Designing a minibinder against an Aim19 homolog

The target is the Altered inheritance of mitochondria protein 19 homolog from Schizosaccharomyces. Its site is mostly helical and largely nonpolar, mixing glycines and alanines with bulky side chains and some polar groups.

Target sequence: MENKELRKSYFQRIYQSYIPAYAFGGALIASVPRAFKRPYGGPFVPGCLLCGGFNAIGGLAIASGDLTNGSGICTAWSIAYLMINATKSIKSFRLYPIALTTFATANAVGYGKTFMNEY

Starting minibinder, 91 residues long: DFYLYLLLFFVYIFEKMIESLEEYIKEIEEEIKRLEDDDDDDDDNKEKIKKLKFKVIIYKILIKLDRKFMKIFIDSMLKYIVDDDEDELLQ

Co-folded model of the target and the binder:
């Protein structure tokens, strides 16, 4: 019989690496050209730069071995992204904003759990 | 006031993140001071000190940016909460 603590969930193991932070940060930064061209309802450009940049910085901290600070940065700025953009993204009924909002939610939960465990 | 509770929770998480960064900077600065007080001037110590000093600079800049943009974000969210109530009354 395996000890429950010997095997973390697959979800928790993913959020002990830098990969989701880079993926989300990169997706937000990649959305900046599209946000500049939007006439309506797209992601807010300063929000994309801030949240994407800080998520990338958090990922760099995790890659450098600083899981606690990196996960904290990623959690805080994923929550900030959600507070700014979640309602607009859901009301837009567009796949791209809803996918970003879903990704932000997953990162906030995953990295938030990691940060609370380490700090 | 659902949004107010979310904002307070966000501020709590943000302050914990800043505290973690400040503690880490303090640890690095103590290690730099220990290395600088060492009379051994070999190249390995100088390179380690340079790397640690660079790391301190980066984290200090990060804290300043986080605090600055957090203040802007909080001010915007408080204004949004007030404006949302006014929009409902006008509509």
């Amino acid at each position: 019989m395996e000890n429950k603590e010997l095997r973390k969930s697959y979800f928790q193991r993913i959020y002990q690496s830098y990969i989701p932070a880079y993926a989300f940060g990169g997706a937000l930064i990649a959305s900046v050209p599209r946000a500049f061209k939007r006439p309506y309802g797209g992601p807010f450009v300063p929000g994309c730069l801030l949240c994407g940049g800080f998520n990338a910085i958090g990922g760099l901290a995790i890659a450098s071995g600083d899981l606690t600070n990196g996960s904290g940065i990623c959690t805080a700025w994923s929550i900030a992204y959600l507070m700014i953009n979640a309602t607009k993204s859901i009301k837009s009924f567009r796949l791209y904003p809803i996918a970003l909002t879903t990704f932000a939610t997953a990162n906030a939960v995953g990295y938030g759990k990691t940060f609370m465990n380490e700090y | 006031d659902f949004y107010l509770y979310l904002l307070l929770f966000f501020v709590y998480i943000f302050e914990k993140m800043i505290e973690s960064l400040e503690e880490y900077i303090k640890e690095i600065e103590e290690e730099i001071k220990r290395l600088e007080d060492d009379d051994d001037d070999d190249d390995d110590n100088k390179e380690k000190i340079k790397k640690l000093k660079f790391k301190v600079i980066i984290y200090k800049i990060l804290i300043k940016l986080d605090r600055k943009f957090m203040k802007i974000f909080i001010d915007s969210m408080l204004k949004y909460i007030v404006d949302d109530d006014e929009d409902e009354l006008l509509q």

All structures here are computed, and so is each verdict on whether a substitution strengthens, weakens or maintains binding. Each step alters the baseline, the best design so far.

1. Q: What does M17A, in the binder's first helix, do? A: It brings a predicted loss, so the starting design remains the baseline. Alanine removes most of a flexible, nonpolar side chain, but neither design can be placed reliably on the target, so no contact explains the result.

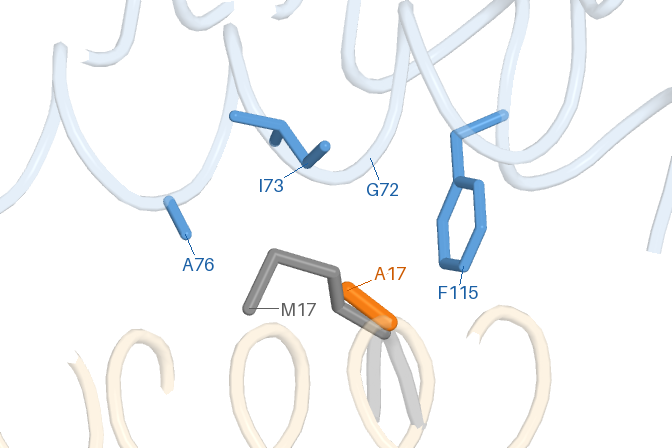
M17A near target G72, I73, A76 and F115, with the old side chain gray, the new one orange and target residues blue. Dashes in these pictures mark polar contacts in a single prediction; only those that persist from model to model count as bonds in the text.

2. Q: How does K16V, one position earlier, fare? A: The variant is predicted to bind more weakly and is dropped. Valine removes a positive charge and suits helices less well than lysine, though the cause is uncertain without a dependable bound structure.

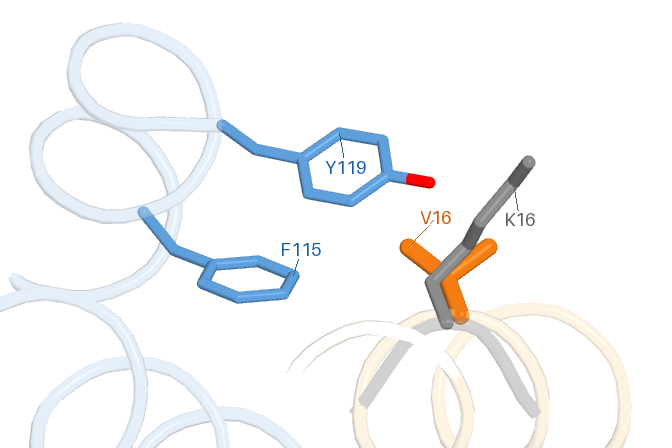
K16V beside target F115 and Y119.

3. Q: What if M17A is paired with D66H in the binder's second helix? A: The pair gives a predicted loss and is discarded. Replacing the acidic aspartate with histidine does not make up for the alanine, and the binder's placement remains unresolved.

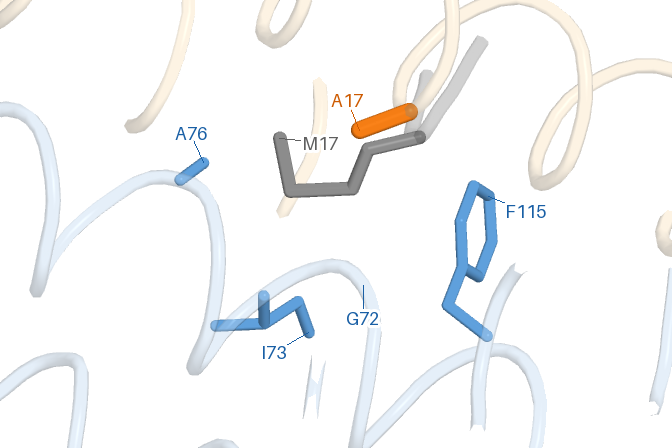
M17A with target G72, I73, A76 and F115.

4. Q: What follows from L21A in the first helix? A: Weaker binding is predicted, so leucine stays. Trimming it removes nonpolar surface that might serve the fold or the interface, but there are no trustworthy contacts to consult.

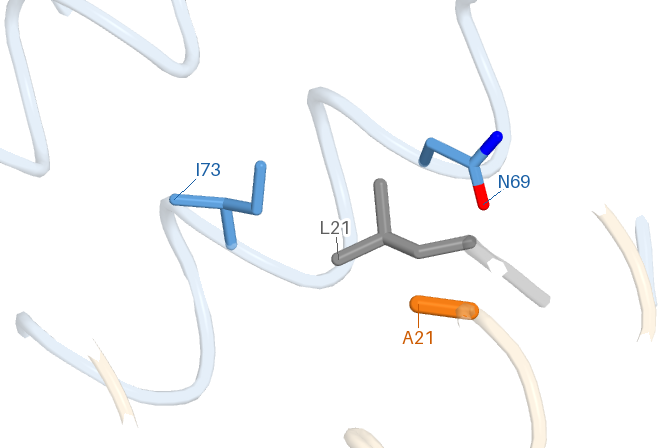
L21A near target N69 and I73.

5. Q: Does the neighboring substitution S20I help or hurt? A: It produces a predicted loss, and serine is retained. A small hydroxyl-bearing side chain becomes a branched, greasy one, and the binder still has no clear position on the target.

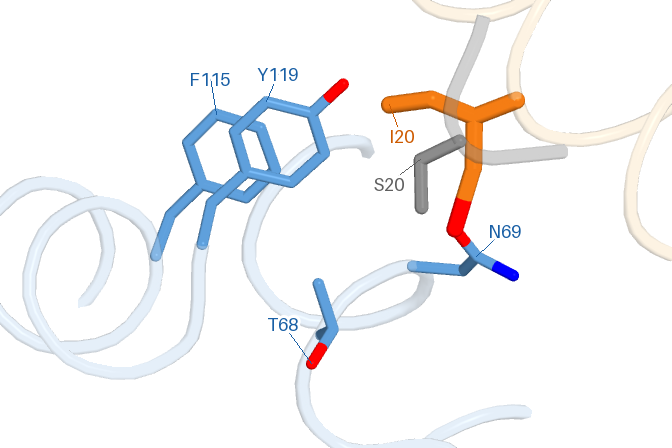
S20I among target T68, N69, F115 and Y119.

6. Q: What about L7E, early in the first helix? A: This is a predicted gain and becomes the baseline. The binder now adopts a credible bound position, yet its E7 only grazes target M83. So light a contact explains little; perhaps a charge here favors turning a different face of the helix toward the target.

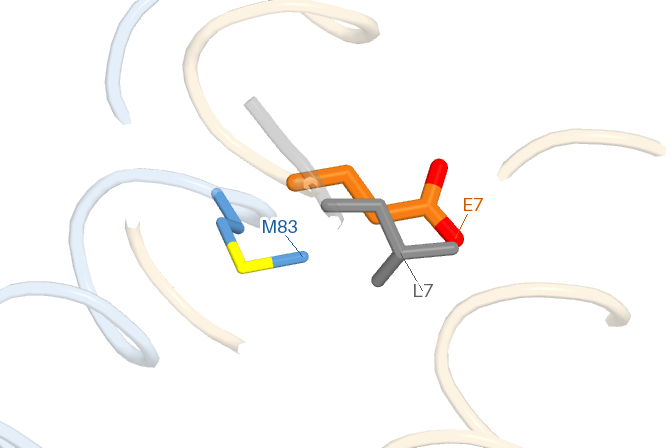
L7E beside target M83.

7. Q: What does F73Y do in the second helix? A: The design is predicted to bind more tightly, and Y73 is kept. Both rings lie against target G47, L50, C51, W77, A80 and I84, but tyrosine also hydrogen-bonds to the backbone of target A80. The likely benefit is a polar anchor added without sacrificing packing.

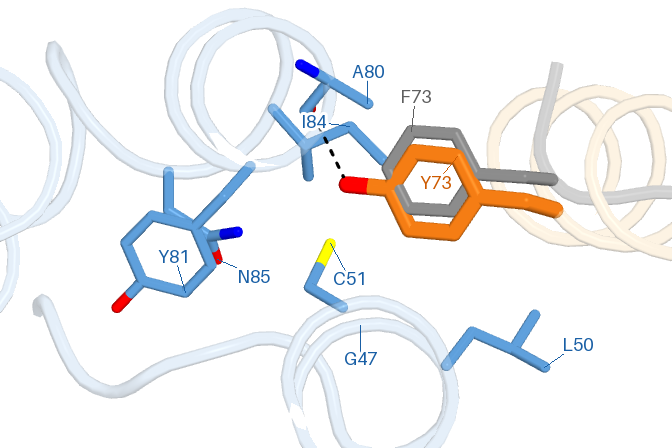
F73Y among target G47, L50, C51, A80, I84 and N85.

8. Q: How does the first helix take F14L? A: A large predicted loss follows, so F14 stays. The phenylalanine only brushes target A76, yet with leucine the binder has no reliable placement. That contact cannot account for the loss; the ring may instead support the binder's own structure.

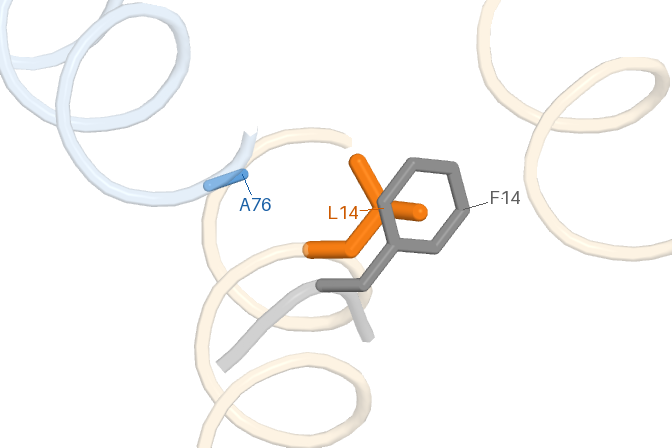
F14L next to target A76.

9. Q: What happens when E19K in the first helix joins Y73F, M77Y and Y80E in the second? A: Predicted binding is about unchanged, and the baseline stands. Binder position 73 loses its hydrogen bond, while position 19 still skims target Y119. Binder Y77 reaches target F44 as well as I84, binder E80 turns packing against target K88 into a salt bridge, and binder K16 gains contact with target M116 and Y119. These additions may offset the missing bond.

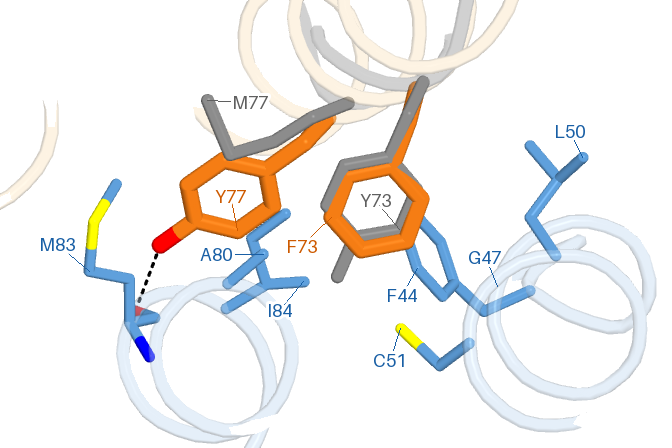
Y73F and M77Y with target F44, G47, L50, C51, A80 and I84.

10. Q: What do E7A, F14R, M17K and E19D do together in the first helix? A: They cause a large predicted loss and are rejected. The bound position becomes uncertain. Binder M17 had rested on target G72 and I73, and the others had only glancing contacts. Positive charges near nonpolar surface could be costly, as could losing E7, but no cause is isolated.

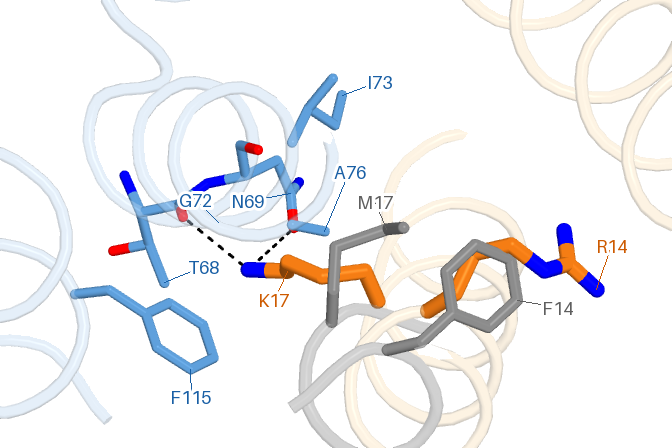
M17K and F14R near target N69, G72, I73, A76 and F115.

11. Q: How do Y3H and I13F, both in the first helix, fare? A: Tighter binding is predicted, and both enter the baseline. Binder H3 preserves a hydrogen bond to target T87 and adds one to the backbone of M83. Where binder I13 met target A76 and I79, the broader F13 spans T75, I79, F115 and M116. Binder L6 gains target L82, and binder F14 replaces F10 against target A76. Either substitution could be responsible.

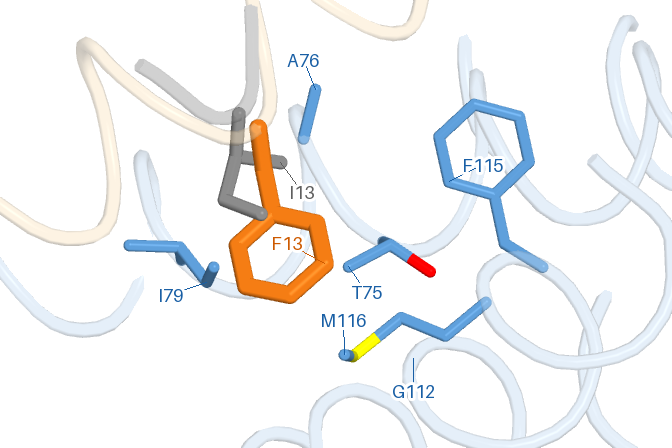
I13F among target T75, A76, I79, F115 and M116.

12. Q: What comes of Y12K, E19K and K26I in the first helix, plus D66H in the second? A: The set earns a predicted gain and is carried forward. Binder positions 12 and 26 make no lasting target contact, and 19 hardly reaches target Y119. Binder H66 keeps the aspartate's contact with target F54 and hydrogen bond to W77, while adding packing against I73 and W77. A mostly neutral ring plausibly suits this nonpolar patch better than an acid, though its share is not isolated. Elsewhere, binder F10 regains target A76, binder F13 trades target I79 for G72 and A76, and binder Y73 and S76 leave target F44.

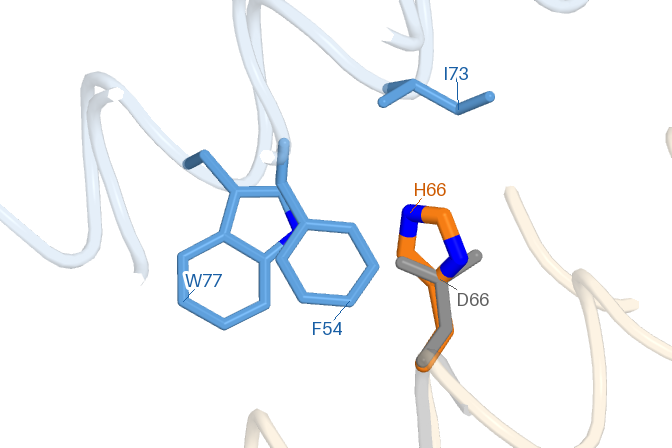
Binder D66H against target F54, I73 and W77.

13. Q: What if F13W and K16Q in the first helix accompany Y59K and H66M in the second? A: The variant is predicted to bind far more weakly and is set aside. It has no dependable bound structure. All the replaced residues served the interface: binder F13 and K16 lay against target F115, while binder Y59 and H66 hydrogen-bonded to target D66 and W77, respectively. Crowding by tryptophan or lost hydrogen bonds might contribute.

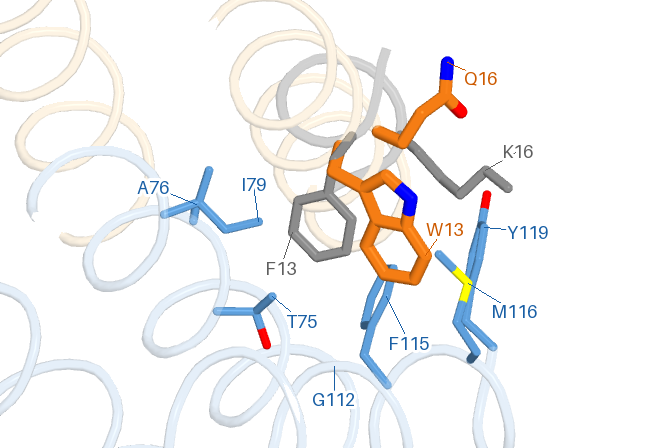
F13W and K16Q laid onto the earlier design's pose, near target T75, A76, F115, M116 and Y119.

14. Q: What is the effect of F9L with E15K in the first helix? A: Predicted binding holds roughly level, and neither is adopted. Leucine covers target I79 as phenylalanine did, suggesting that a ring is optional there, and binder position 15 has no persistent target contact. Binder F13 shifts from target G72 and A76 to I79, and binder F10 loses target A76.

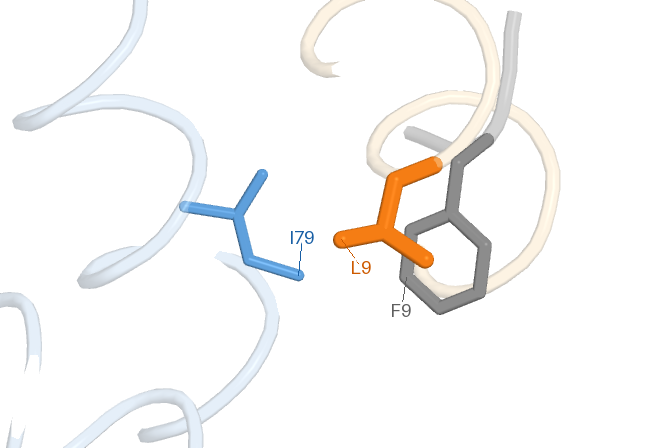
F9L beside target I79.

15. Q: How about E7M in the first helix with E88H in the second? A: The result is a predicted loss, so both glutamates remain. Binder position 7 gives up its faint touch on target M83, and position 88 has no stable target contact either way. The contacts offer little explanation, though removing negative charge may matter.

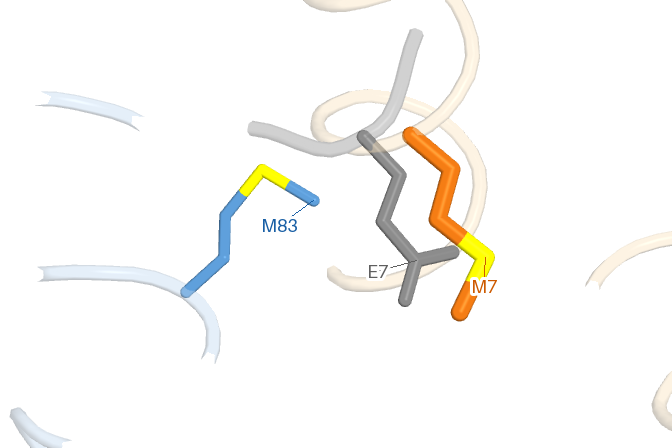
E7M near target M83.

16. Q: What does M17Q do in the first helix? A: It is predicted to weaken binding, and methionine stays. Glutamine still lies against target G72 and I73 and even hydrogen-bonds to the I73 backbone, while binder F10 loses target A76. The new bond may not repay the cost of pulling a polar amide out of water.

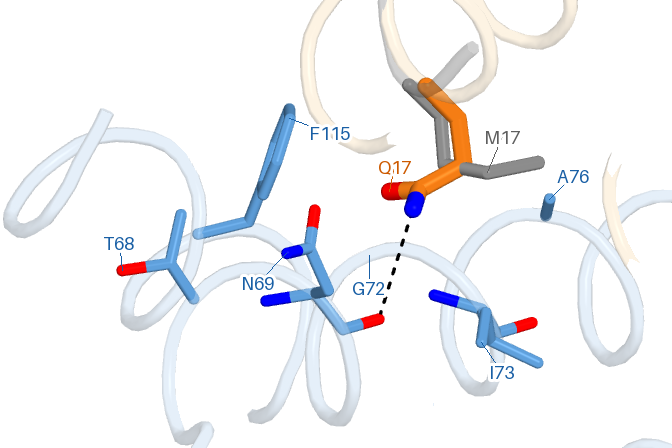
M17Q with target N69, G72, I73, A76 and F115.

17. Q: Where does K19R, in the first helix, leave the design? A: Predicted binding is much the same, and the baseline keeps lysine. Both positive side chains merely skim target Y119, consistent with a tolerant edge position. Binder F10 loses target A76 here too, so that change alone is unlikely to explain the previous step.

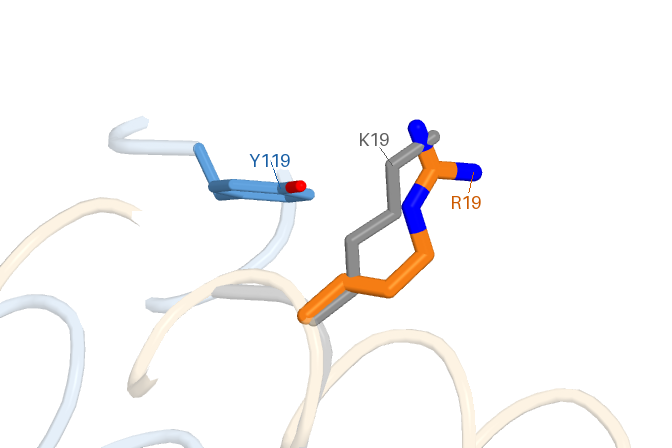
K19R beside target Y119.

18. Q: What does Y73F do alone in the second helix? A: It gives a large predicted loss, so tyrosine is retained. The ring keeps its packing partners but lacks the hydroxyl, which in this baseline hydrogen-bonds to target N85. That bond appears important. The same substitution was tolerated in step 9, perhaps because of its companions or the different baseline.

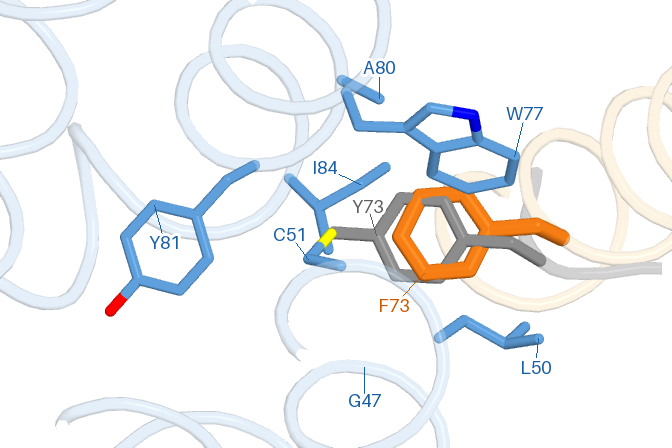
Y73F among target G47, L50, C51, W77, A80 and I84.

19. Q: How does Y73V fare at the same position? A: Much weaker binding is predicted, and the baseline is unchanged. Valine reaches only target W77 and I84, losing G47, L50, C51, A80 and the hydrogen bond to N85. It seems too short to fill this pocket.

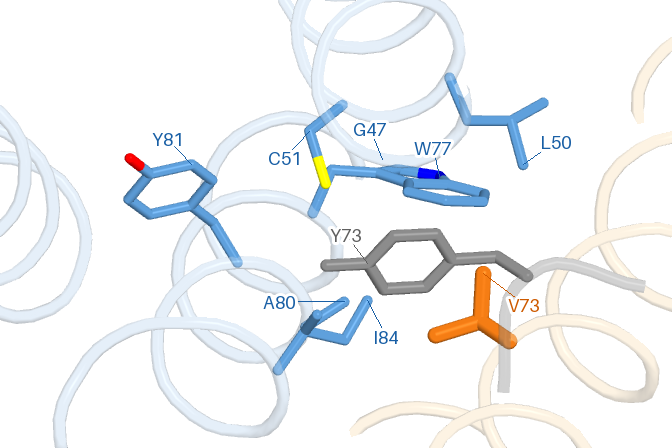
Y73V among target G47, L50, C51, W77, A80 and I84.

The best design overall comes from step 12 and is predicted to bind far more tightly than the start. It carries Y3H, L7E, Y12K, I13F, E19K, K26I, D66H and F73Y, and its interface is modelled with confidence.

Final sequence: DFHLYLELFFVKFFEKMIKSLEEYIIEIEEEIKRLEDDDDDDDDNKEKIKKLKFKVIIYKILIKLHRKFMKIYIDSMLKYIVDDDEDELLQ

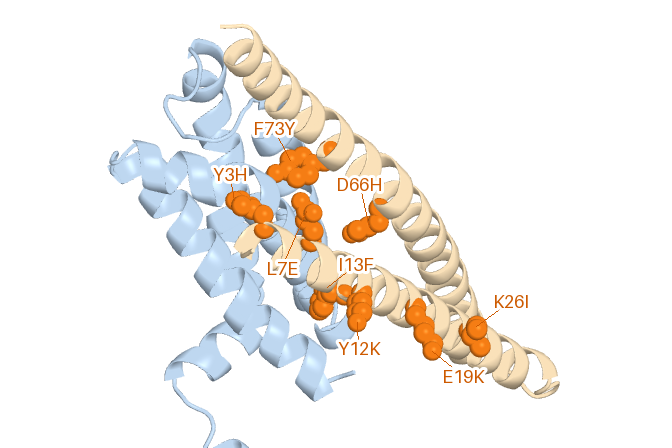
The final complex, with the target pale blue, the binder pale orange and side chains that differ from the start as orange spheres.

The predictions favor two helices presenting a nonpolar face with well-placed hydrogen bonds. On the binder's second helix, they favor tyrosine at 73, filling the pocket around target L50, W77 and I84 while offering a hydroxyl. Histidine at 66 fits against target F54, I73 and W77, although its gain came within a group. Binder L62, L65, F69, M70 and M77 extend the nonpolar face.

On the first helix, the modelled interface rests on nonpolar L6, F9 and F10 around target I79, phenylalanine at 13 against target F115 and M116, and methionine at 17 over target G72 and I73. Binder K16 lies along target F115 and Y119, while binder S20, E23 and, from the second helix, Y59 hydrogen-bond to target N69, Y119 and D66, respectively. Binder E7 and F14 are favored despite little direct contact, whereas position 9 appears to accept leucine and position 19 arginine.

The predictions argue against shrinking binder Y73 or removing only its hydroxyl, replacing F14 with leucine, making M17 small or polar, and introducing K16V, S20I or L21A.